The starting design was a 93-residue helical minibinder set against a Bacillota protein annotated as a transcription regulator PadR N-terminal domain-containing protein. Every structure and outcome described here was predicted by computer, and none was measured.

Target sequence: MIPSQMLKGVLEAAILKIIDNEETYAYLISQKLEEYGFGQISEGTIYPIILRLQKNKYIIGKSRPSPSGPKRKYYNLTDEGKIYLNEFKENWSKLNEAFYKLFTENDKEENNE

Starting binder: GVPQLRKALDEIAGHVRSGEITPEEALDFIEERAVFLEQFVRNGQQKDPQALREMRRLLLRAGQQAFRFLPESAPQEARDRFRAFLRYAQRQQ

The binder's first helix lay against the target's S42, G44, T45, Y47 and P48, with a short loop continuing over the target's L51. Its second helix ran from the target's K55, past Y47 and E43, to a strand region around P70 and R72. Each step below changed the template, meaning the best design up to that point.

The first step paired E to K at position 11 with D to S at position 28. The binder's E11 had hydrogen-bonded to the target's S42 and T45 and rested on G44, while D28 only grazed the target's Y47. The variant ranked about level with the template and was not kept. K11 lay against the same target residues without the hydrogen bonds, and S28 stayed marginal. Those bonds may be dispensable, unless one substitution masked the other.

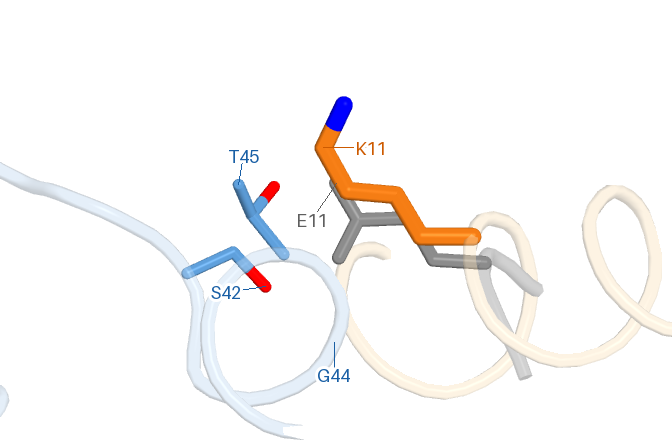
E to K at position 11 beside target S42, G44 and T45, with the old side chain gray, the new one orange and target residues blue. Only one of the repeated predictions is pictured each time, with dashes for its possible hydrogen bonds; the text follows the consensus of the predictions, so the two can differ.

Next came F to L at position 29 and V to L at position 35, both in the second helix. F29 had leaned on the target's E43 and Y47, and V35 on its P70. This design scored far below the template. No reliable pose emerged, so there were no new contacts to inspect. Losing an aromatic ring or crowding the proline could each be responsible.

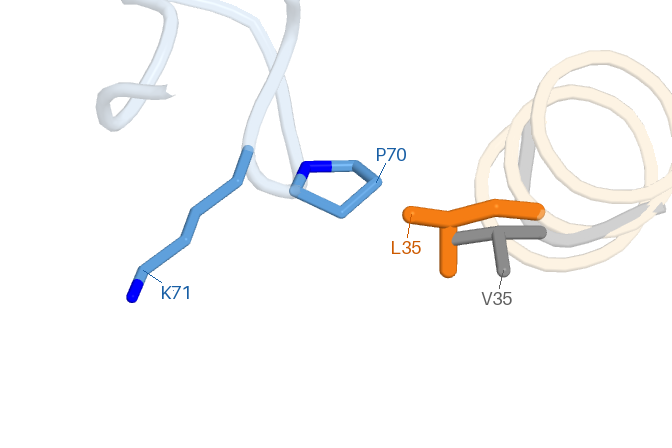
V to L at position 35 near target P70 and K71, with the variant laid onto the earlier pose.

H to K at position 15 replaced a histidine that hydrogen-bonded to the backbone of the target's G44 and touched its P48. The result ranked lower. Lysine still reached the proline, but the backbone bond disappeared, as did one from the binder's E11 to the target's T45. A compact ring probably positions its hydrogen-bond donor better here than a flexible chain does.

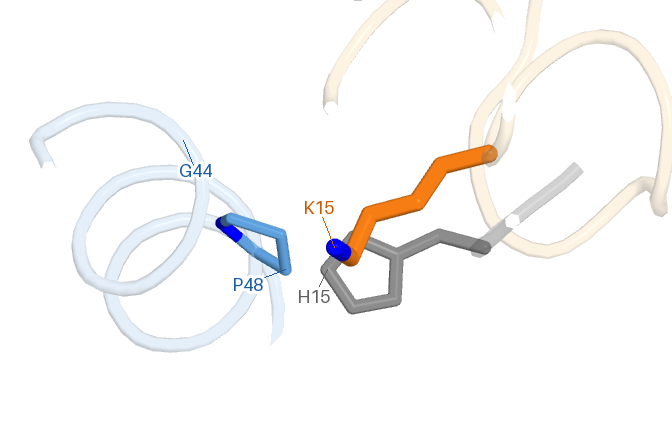
H to K at position 15, with target G44 and P48.

The following step was Y in place of the glutamate that bonded to the target's S42 and T45: E to Y at position 11. It scored below the template. The tyrosine bonded to the backbone of the target's G44 and reached P48, but the binder shifted. Its second helix gained contacts while its H15 lost the bond to that same glycine, suggesting that the ring could only fit by displacing its neighbors.

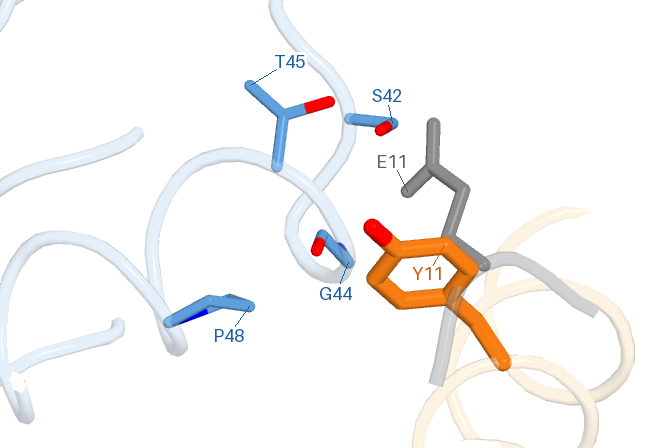
E to Y at position 11 among target S42, G44, T45 and P48.

D to F at position 28 put a large hydrophobic group where aspartate had just brushed the target's Y47. The design ranked lower. F28 settled against the target's K73, and the binder's E20 left the target's P48. These small changes do not clearly explain the drop.

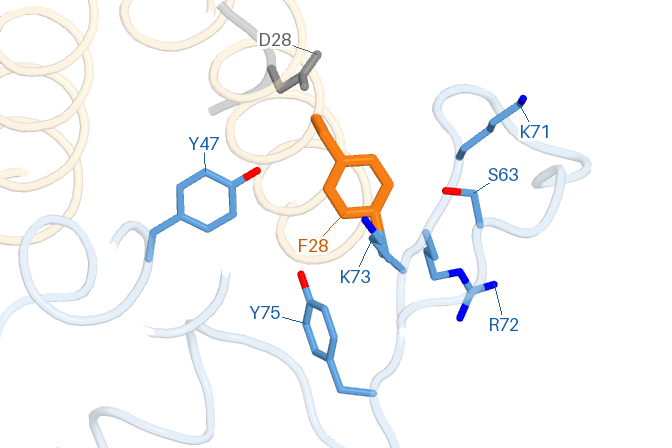
D to F at position 28, with target Y47, S63, K71, R72, K73 and Y75.

Another step combined Q to R at position 4 with F to D at position 36. Q4 had no stable partner, and F36 had rested against the target's R72. The pair ranked higher and became the template. R4 formed a salt bridge with the target's E43 and a hydrogen bond to its S30. D36 touched the target's Y27 and made a salt bridge with R72, despite lying near the negative E43. A bridge also appeared from the binder's D28 to the target's K73, while the one from E25 to the target's K55 was lost. Better charge pairing is a plausible cause, though neither substitution was tested alone.

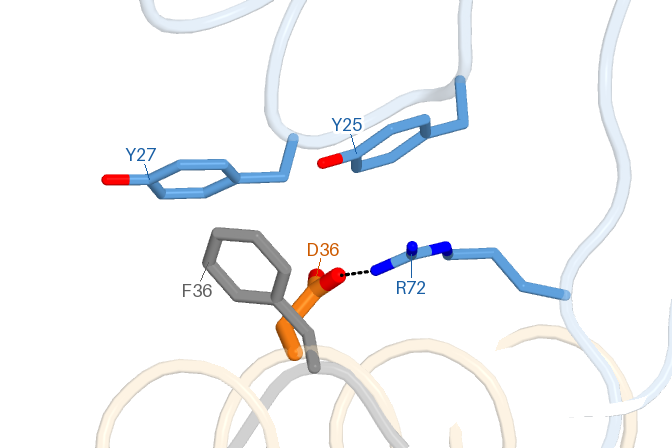
F to D at position 36 near target Y25, Y27 and R72, with the old binder laid onto the new pose.

With R4 and D36 in place, Y to N at position 88 removed a ring that reached from the fourth helix to the target's P70. This scored below the new template. Asparagine found no lasting contact, and the binder's R4 and D28 lost their salt bridges. The shorter side chain probably could not span the gap to the proline.

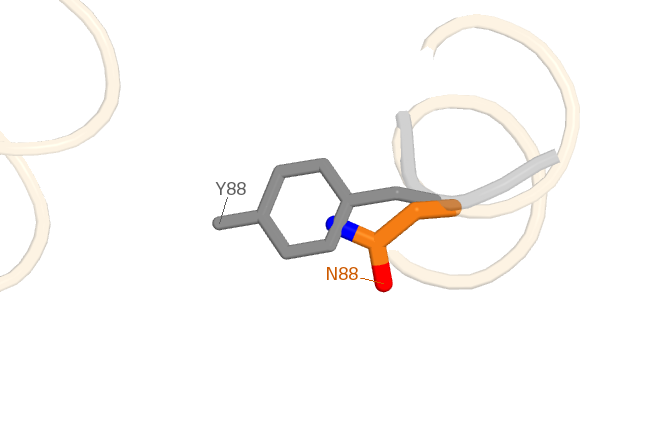
Y to N at position 88, with the old binder laid onto the new pose and no target residue near enough to draw.

R to N at position 33 changed an arginine that lay along the target's E43. The variant ranked far lower. N33 held no steady contact with the target, and the binder's D28, F29 and V35 each lost an interaction. Length and positive charge both went at once, and either could matter opposite a glutamate.

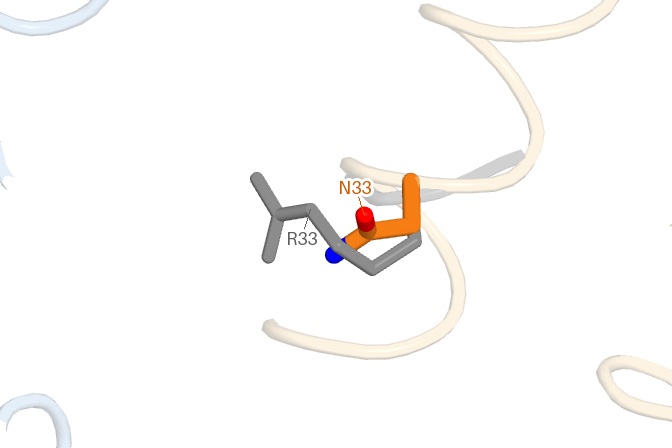
R to N at position 33, with the old binder overlaid on the new pose and no target residue in drawing range.

F to W at position 29 enlarged a ring that sat on the target's E43, G44 and Y47. It came in far below the template. Tryptophan stayed on the glutamate and tyrosine but left the glycine, and the binder's R4 lost both its polar links, although E25 and R33 regained salt bridges. Glycine lets a partner come close to the backbone, and the larger ring may have been unable to settle there.

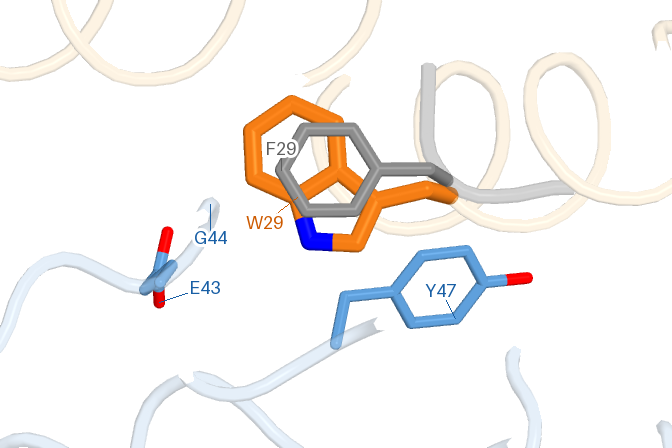
F to W at position 29 against target E43, G44 and Y47.

E to I at position 25 was then tried with D to W at position 36. E25 had touched the target's L51 and shared a backbone hydrogen bond with its Y47, while D36 had met the target's Y27 and R72. The combination ranked lower. I25 lay against the target's Y47 and L51, and W36 hydrogen-bonded to its Y27, but the backbone bond and the salt bridge to R72 were gone. The added hydrophobic surface apparently did not repay these losses, though the blame cannot be divided.

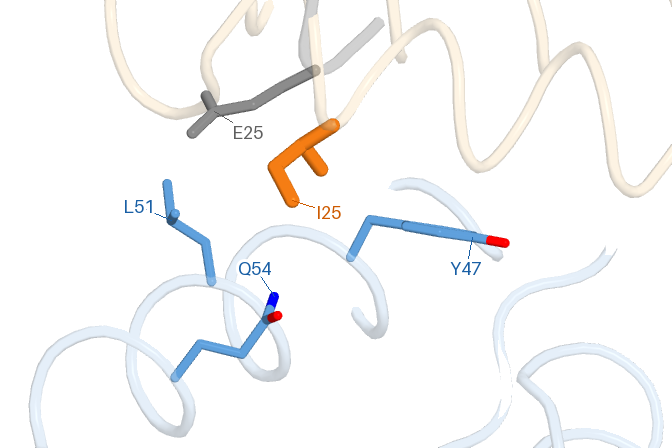
E to I at position 25, with target Y47, L51 and Q54.

Two substitutions near the target's P70 followed, E to I at position 31 and A to L at position 34. E31 had rested on that proline, and A34 had only skimmed it. Together they scored far below the template. Neither new side chain kept a stable contact, and the binder's E32 came away from the target's R72. One or both branched side chains may have disturbed how the helix sat.

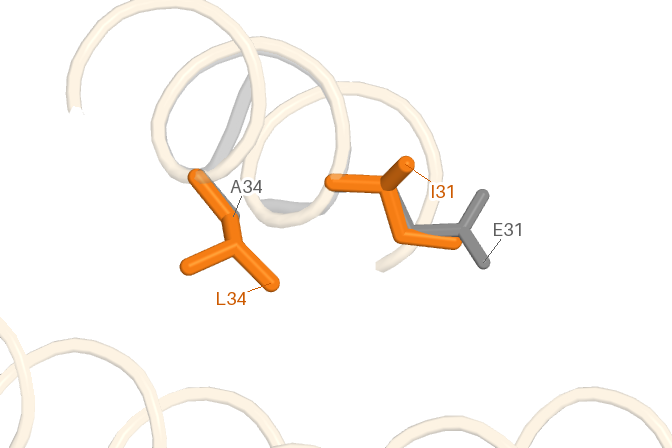
E to I at position 31 and A to L at position 34, with the old binder on the new pose and no target residue close enough to show.

E to Q at position 31 gave the residue resting on the target's P70 a neutral group of nearly the same shape. This ranked lower than the template. Q31 did not hold the proline, and the binder's D28 lost its bridge to the target's K73. Since size hardly changed, the negative charge probably helped beside the target's basic run of K71, R72 and K73. That reading would also fit the isoleucine result.

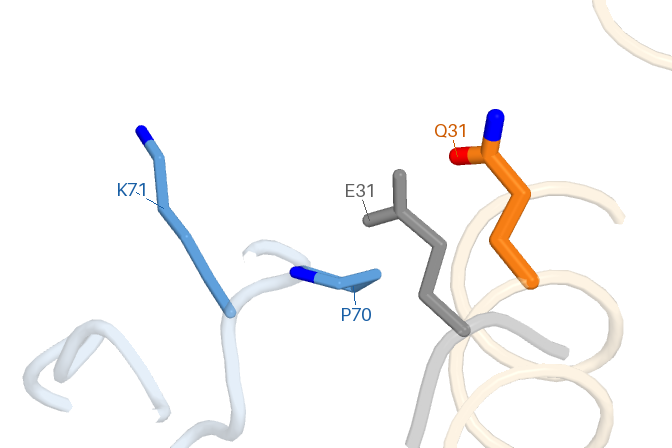
E to Q at position 31 beside target P70 and K71.

The next step joined E to S at position 11 with Y to F at position 88. E11 had bonded to the target's S42 and T45 and covered G44, and Y88 had touched the target's P70. The design fell far below the template. S11 had no stable contact, whereas F88 kept the proline and added the target's S68. This points tentatively to position 11, where the longer lysine had preserved contact, but the missing tyrosine hydroxyl cannot be ruled out.

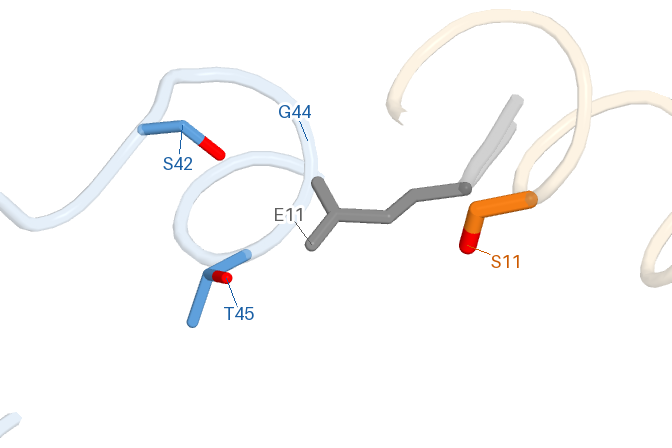
E to S at position 11, with target S42, G44 and T45.

A to K at position 8 came with E to L at position 38. A8 had been at the edge of contact with the target's G44, and E38 had lain against its S68. The variant scored lower. K8 made a salt bridge with the target's E43 and L38 lost touch, while the pose shifted and the binder's R4 and D28 lost their bridges. K8 may have competed with R4 for one glutamate, though the leucine could also be responsible.

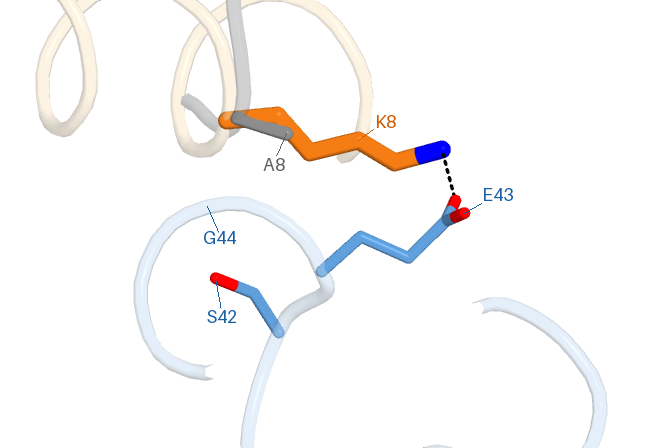
A to K at position 8 near target S42, E43 and G44.

E to W at position 32 and D to I at position 36 replaced two acids around the target's R72. E32 had touched that arginine and bonded to the backbone of the target's K73, and D36 had formed a salt bridge with it. The pair ranked far lower. W32 lay on the target's K71 and R72, and I36 on its Y27, but neither polar link survived. Contact alone seems a poor replacement for charge pairing on this basic patch.

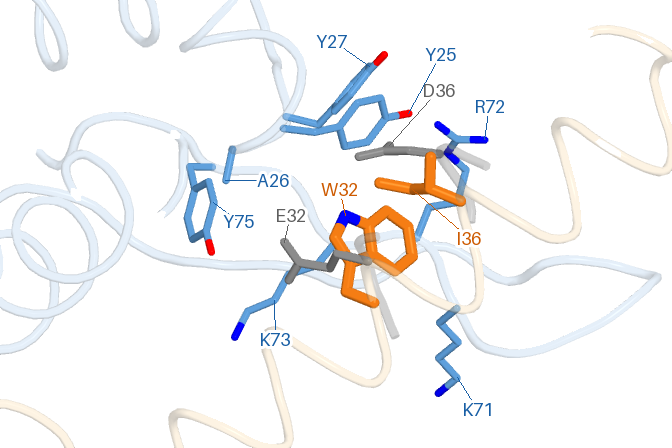
E to W at position 32 and D to I at position 36, with target Y25, A26, Y27, K71, R72, K73 and Y75.

Q to E at position 39 altered a glutamine that, in this template, hydrogen-bonded to the target's R72. The substitution scored above the template and was carried forward with R4 and D36. E39 formed a salt bridge with the same arginine, and the binder's Y88 gained contact with the target's S68. Glutamate likely kept glutamine's reach while adding a complementary charge.

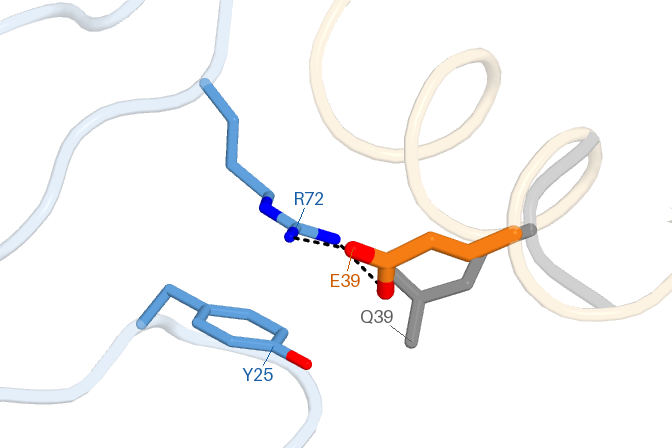
Q to E at position 39 beside target Y25 and R72.

On that background, F to W at position 40 enlarged the ring lying against the target's Y27. The ranking was essentially unchanged, so F40 stayed. Tryptophan met the same tyrosine, and the binder's E31 gained a bond to the backbone of the target's K71. Unlike position 29, this site appeared to have room for either ring.

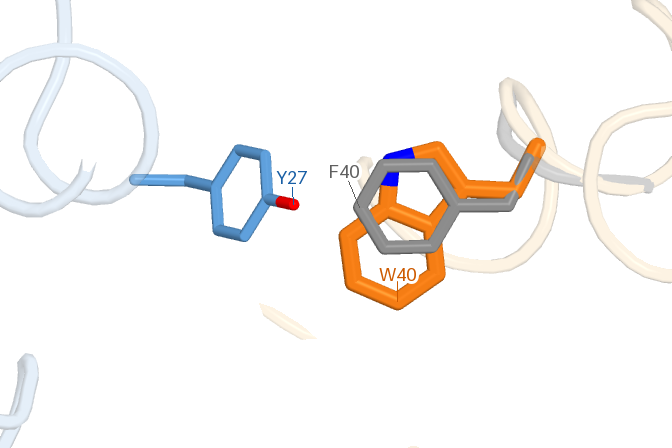
F to W at position 40 against target Y27.

E to A at position 39 cut the side chain paired with the target's R72 down to a methyl group. The design ranked far below the template. A39 touched the target's P70 in a shifted pose, with the binder's E31 off that proline and its F29 off the target's G44. The order of glutamate, then glutamine, then alanine suggests that a polar link to the arginine helped hold the helix in place, and that a charged one did so best.

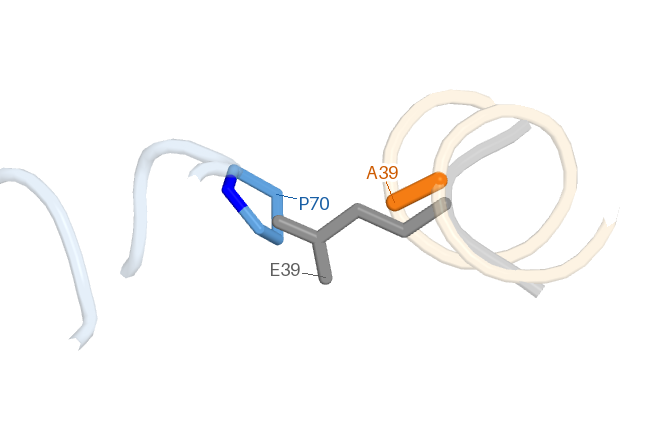
E to A at position 39 near target P70, with the old binder laid onto the new pose.

R to K at position 33 exchanged one positive side chain for another, where arginine touched the target's E43 without forming a salt bridge. This ranked higher and became the template. K33 kept the contact and made the bridge, and the binder's E31 bonded to the backbone of the target's K71. Meanwhile R4 lost its links to the target's S30 and E43, and E11 its bond to the target's T45. Lysine may place its charge more comfortably than arginine here, while retaining the reach that asparagine lacked.

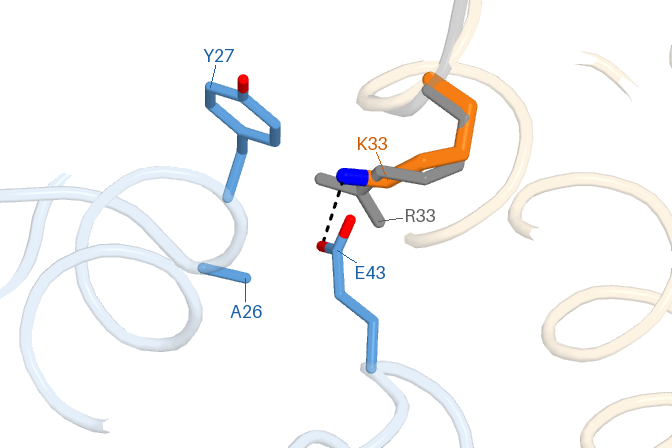
R to K at position 33, with target A26, Y27 and E43.

That design was the best of the series, ranking far above the start with a confidently predicted interface. It carried Q to R at position 4, R to K at position 33, F to D at position 36 and Q to E at position 39.

Final binder: GVPRLRKALDEIAGHVRSGEITPEEALDFIEEKAVDLEEFVRNGQQKDPQALREMRRLLLRAGQQAFRFLPESAPQEARDRFRAFLRYAQRQQ

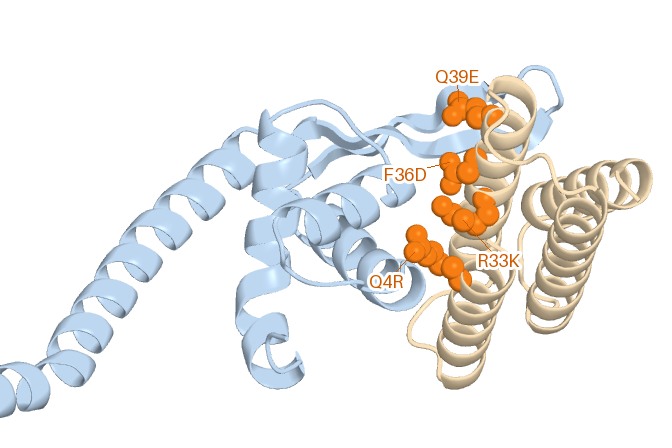
The final complex, with the target pale blue, the binder pale orange and the side chains that differ from the start as orange spheres.

For this target, the predictions favor a second helix that matches the charges across from it. Acids at binder positions 28, 31, 32, 36 and 39 faced the target's K71, R72 and K73, with the clearest evidence for glutamate at 31 and 39. Position 33 did best with lysine opposite the target's E43. The value of the binder's R4 is less certain, since it was never isolated and its polar contacts did not last.

Around those charges, the predictions favor closely fitted rings: phenylalanine at 29 on the target's E43 and Y47, histidine at 15 by its G44 and P48, tyrosine at 88 on its P70, and either phenylalanine or tryptophan at 40 on its Y27. Position 11 seemed to suit a long, flexible polar side chain. The changes to avoid are bulkier rings at 11, 28 and 29, short side chains at 33, 39 and 88, and hydrophobic replacements for the acids of the second helix, which ranked lower in every design that contained them.